Reshaping a nanobody against a MarR-type helix-turn-helix protein

A surface that mixes charged side chains with small greasy patches poses an awkward problem: a binder must cover the hydrocarbon without stranding the charges away from water. This site, on an HTH marR-type domain-containing protein from Sulfolobaceae, combined helices bearing lysine, glutamate and valine with a polar loop and a proline-rich tail. All structures and binding outcomes described here came from computer predictions, with no laboratory measurement.

Target sequence: MDYTLSETAQKLLVALLKKDGVTIRELIDLAEVNNTPALRALEELQKYKLIREERETTFPRRRLIYLTDDGKYVATRIKEIMEVLVKNHPPI

Starting nanobody sequence: QVQLQESGGGLVQPGGSLRLSCAASGSTIRNSNVGWYRQAPGKQREPVAISATFSVEVYAEPVKGRFTISRDNAQNKVYLQMNSLKPEDTAVYYCWLRKRGESEGSWGQGTQVTVSS

The two are predicted to dock like this:
């Protein structure tokens, strides 16, 4: 499959939809994912221009992860899909 | 083995609020689906609020806007904040957890919520 997003990448996107402008550490905790898959997933997301990184202008000048406009669009669609799946098949 | 212990139920007047807690032991709630179900007398157990993977939260229609599920992964607890309670919310409320990759979840023993004047 030439165009795909890993499960971890999808989890990072939806977590960023709830709160972006976070460090990688904060994002890993918010998305409840493991470090190594998260780092690979961040590379996927950057490749597709779904996230961007900014450094703070004041001390301590942390590196913060944001959704791009396309990232927000994709993350919203993923969230909507998951909501429908859970709603239509509540687990027992 | 996962064990779930609910607390915070009780008797409350219509319009009141309650906060249910569920303490999990034997497994972490991190990266698990968790939720609250309820069963009123003579009715089937029904989902109330589910905190699923992908940071997704789903609510039953009758409780939207009034109930909020949350979790504290550090304390291994799940919560249900219930506001604007109505008599039809009267039920036994069950905590539920299903680990990633499992076909069935685990249930708590339940906590009674009674909404009556």
């Amino acid at each position: 499959m030439d165009y795909t997003l890993s499960e971890t990448a999808q989890k990072l996107l939806v977590a960023l939809l709830k709160k972006d402008g976070v460090t990688i550490r904060e994002l890993i905790d918010l998305a409840e994912v493991n470090n190594t898959p998260a780092l690979r997933a961040l590379e996927e997301l950057q490749k597709y221009k779904l996230i961007r990184e900014e450094r703070e202008t004041t001390f301590p000048r942390r590196r913060l992860i944001y959704l791009t406009d396309d990232g927000k669009y994709v993350a919203t669609r993923i969230k909507e899909i998951m909501e429908v799946l859970v709603k239509n098949h509540p687990p027992i | 083995q996962v064990q779930l212990q609910e607390s915070g139920g009780g008797l409350v007047q219509p319009g009141g609020s309650l906060r249910l807690s569920c303490a999990a032991s034997g497994s972490t709630i991190r990266n698990s689906n968790v939720g609250w179900y309820r069963q009123a007398p003579g009715k089937q157990r029904e989902p109330v609020a589910i905190s699923a993977t992908f940071s997704v939260e789903v609510y039953a229609e009758p409780v939207k806007g009034r109930f909020t599920i949350s979790r504290d992964n550090a304390q291994n607890k799940v919560y249900l904040q219930m506001n604007s309670l109505k008599p039809e919310d009267t039920a036994v409320y069950y905590c539920w957890l299903r680990k990633r990759g499992e076909s069935e979840g685990s249930w708590g023993q339940g906590t009674q919520v009674t909404v009556s004047s």

Residues are numbered sequentially along each chain, without an antibody numbering scheme. In the starting model, the nanobody's CDR1 faced the loop around target Glu32, CDR2 lay across the helices, and CDR3 and several framework residues met the tail, target Pro90 to Ile92. Each round altered the nanobody and compared the result with the working design, the best one up to that point.

Round 1 put leucine in place of Phe54 in CDR2, and the variant ranked lower. The phenylalanine had rested against target Glu7, Gln10, Lys11 and Met82, whereas the leucine variant had no reliable binding pose. A smaller, branched side chain may have been unable to span that broad patch. The starting design was kept.

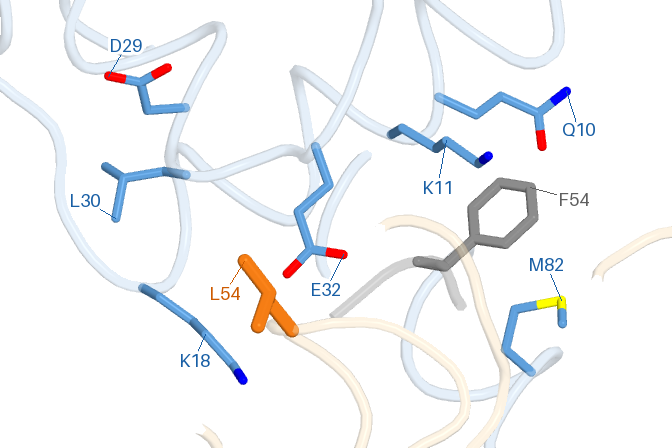
Leucine in place of Phe54, overlaid on the earlier pose near target Gln10, Lys11 and Met82, with the old side chain gray, the new one orange and target residues blue. Throughout, dashed lines are the polar contacts of just the one model drawn; only those that persist from model to model count as bonds in the text.

Round 2 combined valine in place of Ile50 in CDR2 with aspartate in place of Arg98 in CDR3. Predicted affinity decreased. Isoleucine had reached target Val86 and Pro90, but the shorter valine reached only Val86. Arginine had grazed target Pro91, and aspartate made no consistent contact. Either loss could have been responsible, and neither substitution was retained.

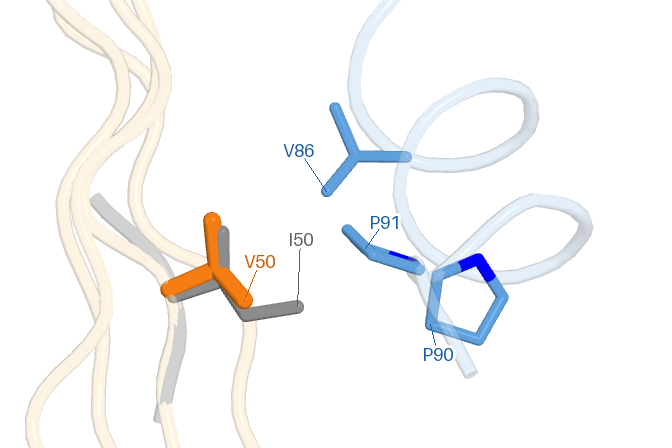
Valine in place of Ile50, with target Val86, Pro90 and Pro91.

In round 3, tryptophan in place of Asn31 in CDR1 left the ranking about level. The ring gave up asparagine's hydrogen bond to target Lys11 but leaned on target Glu32, and the backbone bond to that glutamate survived. Elsewhere, nanobody Phe54 gained contact with target Ile78 while nanobody Arg100 lost its salt bridge to target Glu7. Gains and losses apparently balanced, and asparagine stayed.

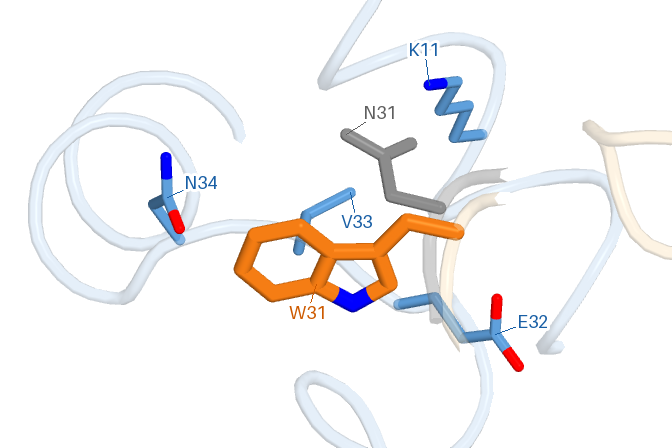
Tryptophan in place of Asn31, with target Lys11, Glu32, Val33 and Asn34.

Round 4 tried leucine in place of Trp96 in CDR3, a substitution expected to enhance affinity. Tryptophan had contacted target Pro91 alone, while leucine touched both Pro91 and Ile92. Nanobody Asn33 also reached Pro91, and framework Tyr37 reached Ile92. Removing the bulky ring probably let the nonpolar tail settle more closely against the nanobody. This became the working design.

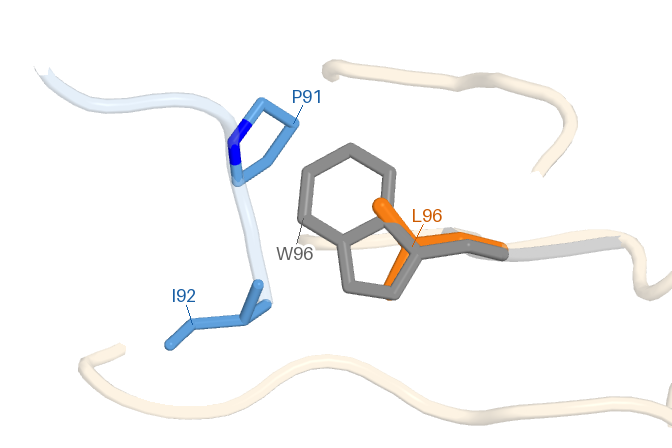
Leucine in place of Trp96, with target Pro91 and Ile92.

With threonine in place of Asn31, the round 5 variant was less likely to bind, by the model. Both hydrogen bonds at this position, to target Lys11 and Glu32, disappeared. Nanobody Arg30 and Ser55 also lost bonds to target Val33 and Lys18 respectively, although Phe54 picked up target Ile78. Since tryptophan had been tolerated, size was an unlikely cause; threonine's branching next to the backbone may have distorted the loop. It was dropped.

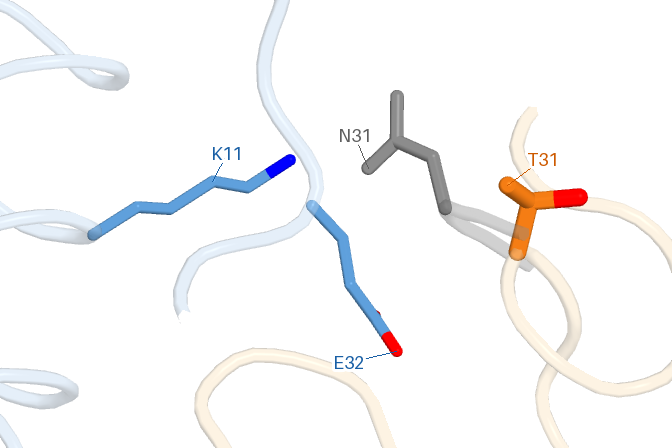
Threonine in place of Asn31, with target Lys11 and Glu32.

Round 6 introduced proline in place of Phe54 and alanine in place of Ser55, and the pair ranked higher. The phenylalanine's contacts gave way to a proline that lay against target Glu32 and made a backbone hydrogen bond to target Lys18, a bond previously supplied by serine. Alanine kept the packing on Lys18 and added target Val14. In CDR1, Arg30 lost its contacts with target Glu32 and Val33, and Asn31 its bond to Lys11. A stiffer, more compact CDR2 may have seated better, though the credit could not be divided. Both substitutions were carried forward.

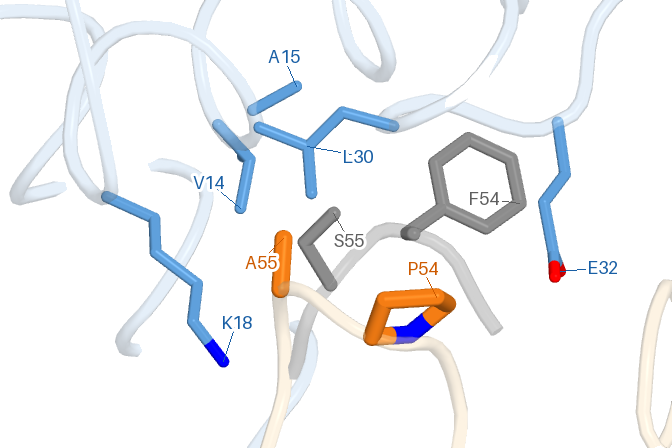
Proline and alanine in place of Phe54 and Ser55, with the old binder overlaid on the new pose beside target Val14, Lys18 and Glu32.

Round 7 paired valine in place of Ile50 with leucine in place of Arg98. Predicted affinity fell sharply. Position 50 still touched target Val86 and Pro91, position 98 still touched Pro91, and nanobody Arg30 regained target Glu32, so the contacts did not explain the fall. Valine had now appeared in two lower-ranked pairs, but always with Arg98 replaced, leaving the cause unresolved. The working design stood.

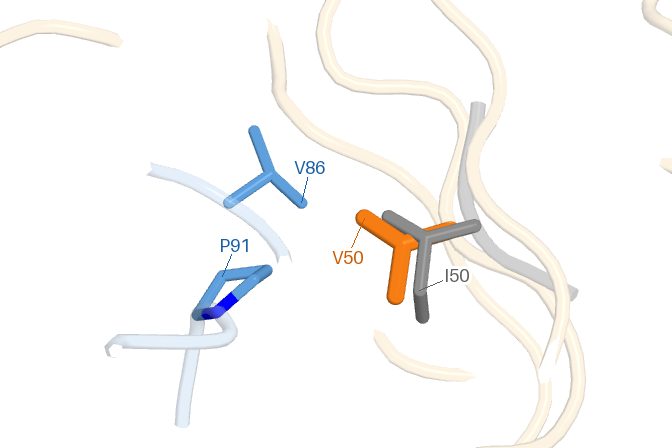
Valine in place of Ile50, with target Val86 and Pro91.

Isoleucine in place of Glu104 in CDR3, tested in round 8, made no appreciable difference to predicted affinity. Both side chains only brushed target Ile92. A hydrophobic group pays off when it is buried, and this one seemed too peripheral for that. Glutamate remained.

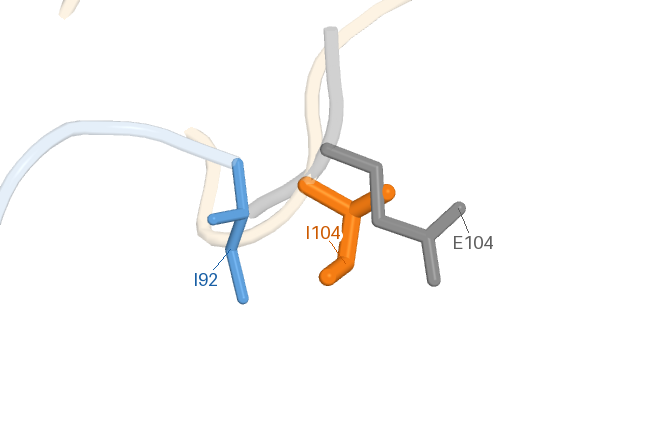
Isoleucine in place of Glu104, with target Ile92.

Round 9 placed two charges in CDR2, lysine in place of Ala52 and aspartate in place of Pro54, and ranked far lower. Alanine had made slight contact with target Val86, and proline had engaged target Lys18 and Glu32. No trustworthy pose emerged for the variant. Lysine may have crowded a nonpolar spot, or aspartate may have been repelled by Glu32. Both were discarded.

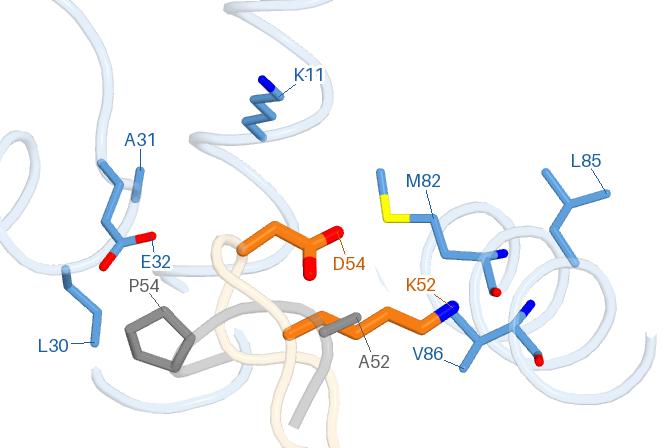
Lysine and aspartate in place of Ala52 and Pro54, overlaid on the earlier pose near target Lys11, Glu32, Met82 and Val86.

In round 10, glutamate in place of Ser32 in CDR1 was expected to reduce affinity greatly. Serine had skimmed the target's Glu32, and the new side chain found no lasting partner. Nanobody Arg30 traded a salt bridge with target Asp29 for contacts with target Glu32 and Val33, while Asn31 recovered its bond to target Lys11. These shifts hardly accounted for so large a drop, though adding negative charge near an acidic loop could have contributed. Serine was kept.

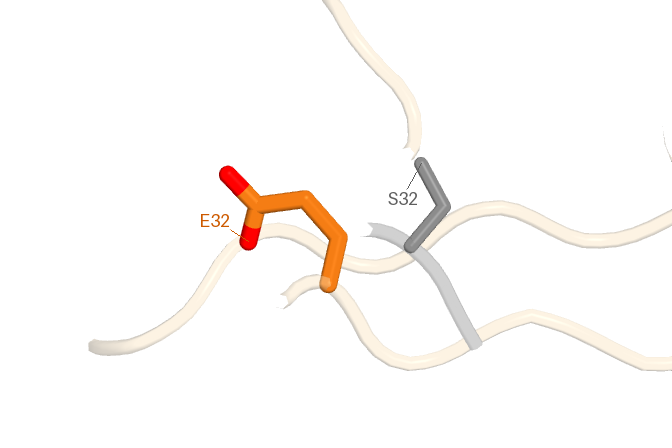
Glutamate in place of the nanobody's Ser32, with no target residue near enough to be drawn.

Round 11 put glycine in place of Asn31, and predicted affinity increased. By then asparagine contributed only its backbone bond to target Glu32, which glycine preserved. Neighboring Arg30 gained hydrogen bonds to the backbone of target Ile28 and Val33 and packed against Glu32, although nanobody Glu57 lost its salt bridge to target Lys18. Glycine's flexibility plausibly helped the loop position the arginine, consistent with the poorer result for the more constrained threonine. Glycine joined the working design.

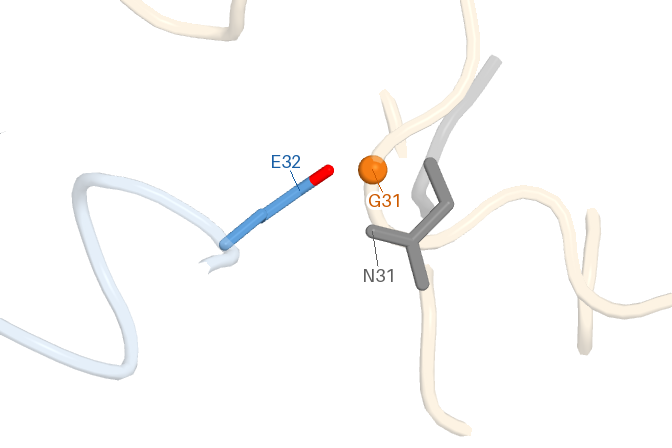
Glycine in place of Asn31, with target Glu32.

Round 12 used arginine in place of both Pro54 and Val56 in CDR2. By the model, this variant was much less likely to bind. Proline had met target Lys18 and Glu32, and valine had covered target Val14 and Met82; with the arginines, the complex could not be placed reliably. Two long, positive side chains probably suited neither that nonpolar patch nor the nearby lysines, though their effects were not separated. Neither was adopted.

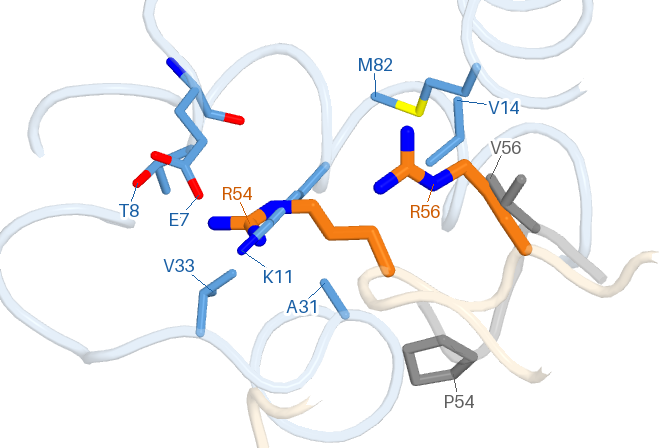
Arginines in place of Pro54 and Val56, overlaid on the earlier pose near target Lys11, Val14 and Met82.

Isoleucine in place of Ala55 ranked lower in round 13. The larger side chain kept target Lys18 but exchanged target Val14 for Leu30. Nanobody Pro54 lost its backbone bond to Lys18, and Val56 left Val14 while gaining target Glu83. The added bulk appeared to push CDR2 out of its close fit, so alanine stayed.

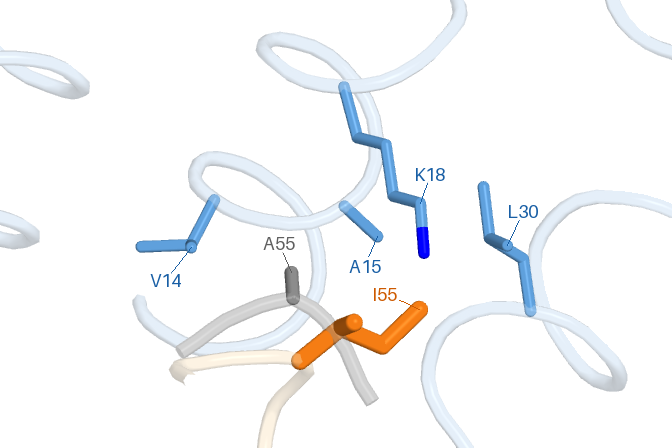
Isoleucine in place of Ala55, with target Val14, Ala15, Lys18 and Leu30.

Round 14 tested serine in place of Ala52, which brought a large decrease in predicted affinity. Either residue made only marginal contact with target Val86, and the one loss was between nanobody Val56 and target Val14. A hydroxyl group may have been unwelcome in nonpolar surroundings, but the contacts left the size of the effect unexplained. The working design was unchanged.

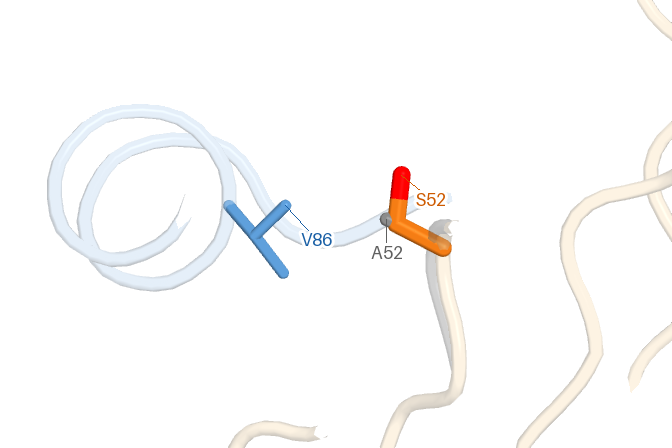
Serine in place of Ala52, with target Val86.

For round 15, isoleucine in place of Arg30 in CDR1 was expected to reduce affinity. Unable to donate side-chain hydrogen bonds, it lost the links to the backbone of target Ile28 and Val33 and scarcely reached Glu32. Framework Arg71 lost its packing on that glutamate, Asn73 lost its bond to it, and Val56 left target Val14, although Glu57 regained its salt bridge with target Lys18. Arginine seemed to anchor this region and was retained.

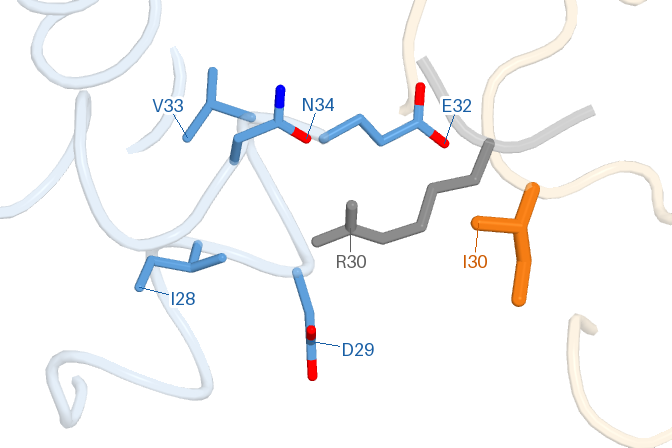
Isoleucine in place of Arg30, with target Ile28, Glu32 and Val33.

Round 16 put leucine in place of Gly105 in CDR3, and the design ranked much lower. Glycine had formed a backbone-to-backbone hydrogen bond with target Ile92. Leucine replaced it with packing against target Pro91 and Ile92, while nanobody Asn33 lost Pro91 and Leu96 lost Ile92. The new side chain probably took up room the tail needed, and it was set aside.

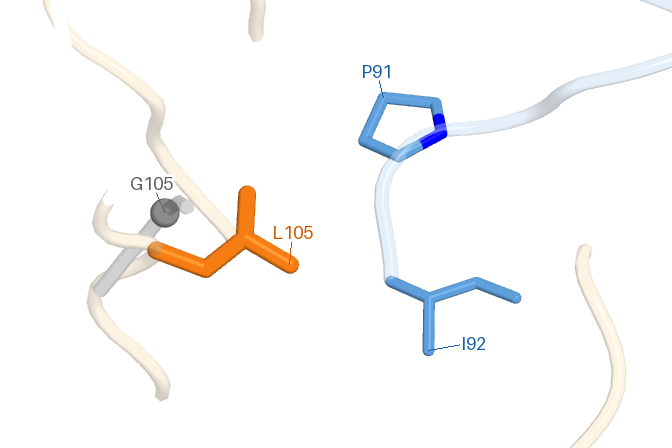
Leucine in place of Gly105, with target Pro91 and Ile92.

With glutamate in place of Thr53 in CDR2, predicted affinity dropped steeply in round 17. Both residues lay against target Lys11, but glutamate formed no salt bridge despite the opposite charge. Nanobody Val56 lost its packing on target Val14, and Arg71 its packing on target Glu32. Partly burying an unpaired carboxylate may have been costly. Threonine was kept.

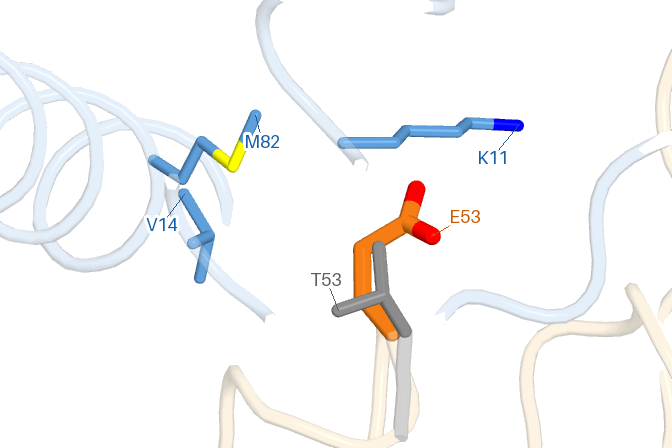
Glutamate in place of Thr53, with target Lys11, Val14 and Met82.

Round 18 tried aspartate in place of Gly105, leaving the nanobody far less likely to bind, by the model. Aspartate touched target Pro91 and bonded to the backbone of Ile92, but glycine's bond between the two backbones was gone. As with leucine, nanobody Asn33 and Leu96 lost contacts with the tail, and Arg71 also lost packing on target Glu32. Similar results from a greasy and a charged residue suggested that the side chain itself was the obstacle. Glycine stayed.

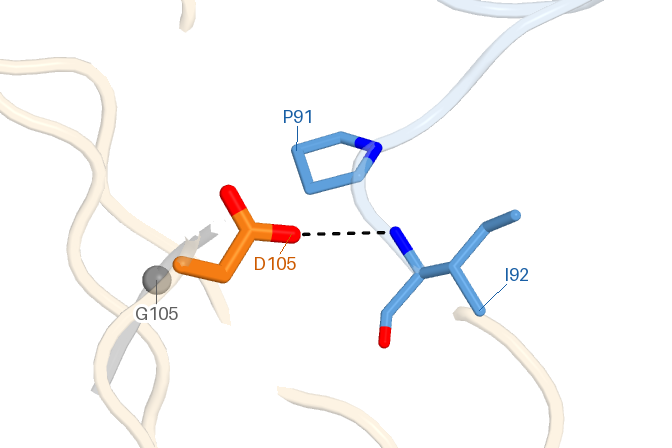
Aspartate in place of Gly105, with target Pro91 and Ile92.

The best design overall was the one from round 11, carrying glycine in place of Asn31, proline in place of Phe54, alanine in place of Ser55 and leucine in place of Trp96. It ranked far higher than the starting nanobody, and its interface was predicted with confidence.

Final nanobody sequence: QVQLQESGGGLVQPGGSLRLSCAASGSTIRGSNVGWYRQAPGKQREPVAISATPAVEVYAEPVKGRFTISRDNAQNKVYLQMNSLKPEDTAVYYCLLRKRGESEGSWGQGTQVTVSS

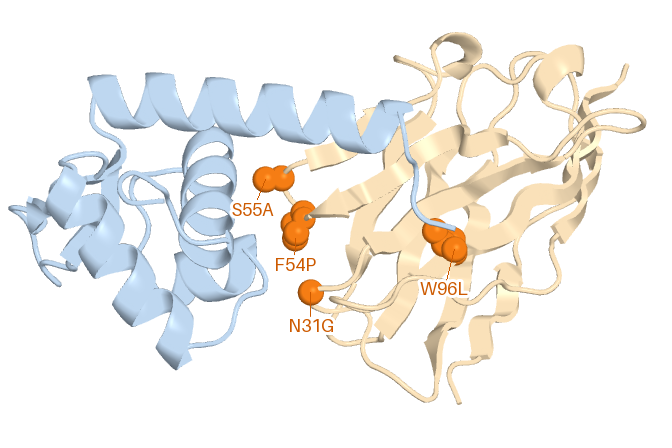
The whole final complex, with the target pale blue, the nanobody pale orange and the side chains that differ from the start as orange spheres.

The predictions favored a close fit in three regions. At the target's Glu32 loop, they favored a hydrogen-bond donor, nanobody Arg30, beside a flexible Gly31, with framework Arg71 and Asn73 pairing with the glutamate. Along the helices, they favored compact, uncharged CDR2 residues: Ala52, Thr53, Pro54 together with Ala55, and Val56, collectively facing target Lys11, Val14, Lys18, Met82 and Val86. Nanobody Ile50 and Val58 extended that packing, and Arg100 supplied a salt bridge to target Glu7. At the tail, they favored a medium-sized aliphatic residue at nanobody position 96 against target Pro91 and Ile92, and glycine at 105 for backbone pairing, supported by framework Tyr37, Pro47 and Trp107.

The models disfavored threonine at nanobody position 31, a negative charge at 32, the charged or polar replacements tried in CDR2, extra bulk at 55 and either side chain tried at 105. They also argued against replacing Ile50 and Arg98 together. Overall, this target was predicted to prefer a binder that leaves room for backbone hydrogen bonds and covers its nonpolar patches with modestly sized side chains.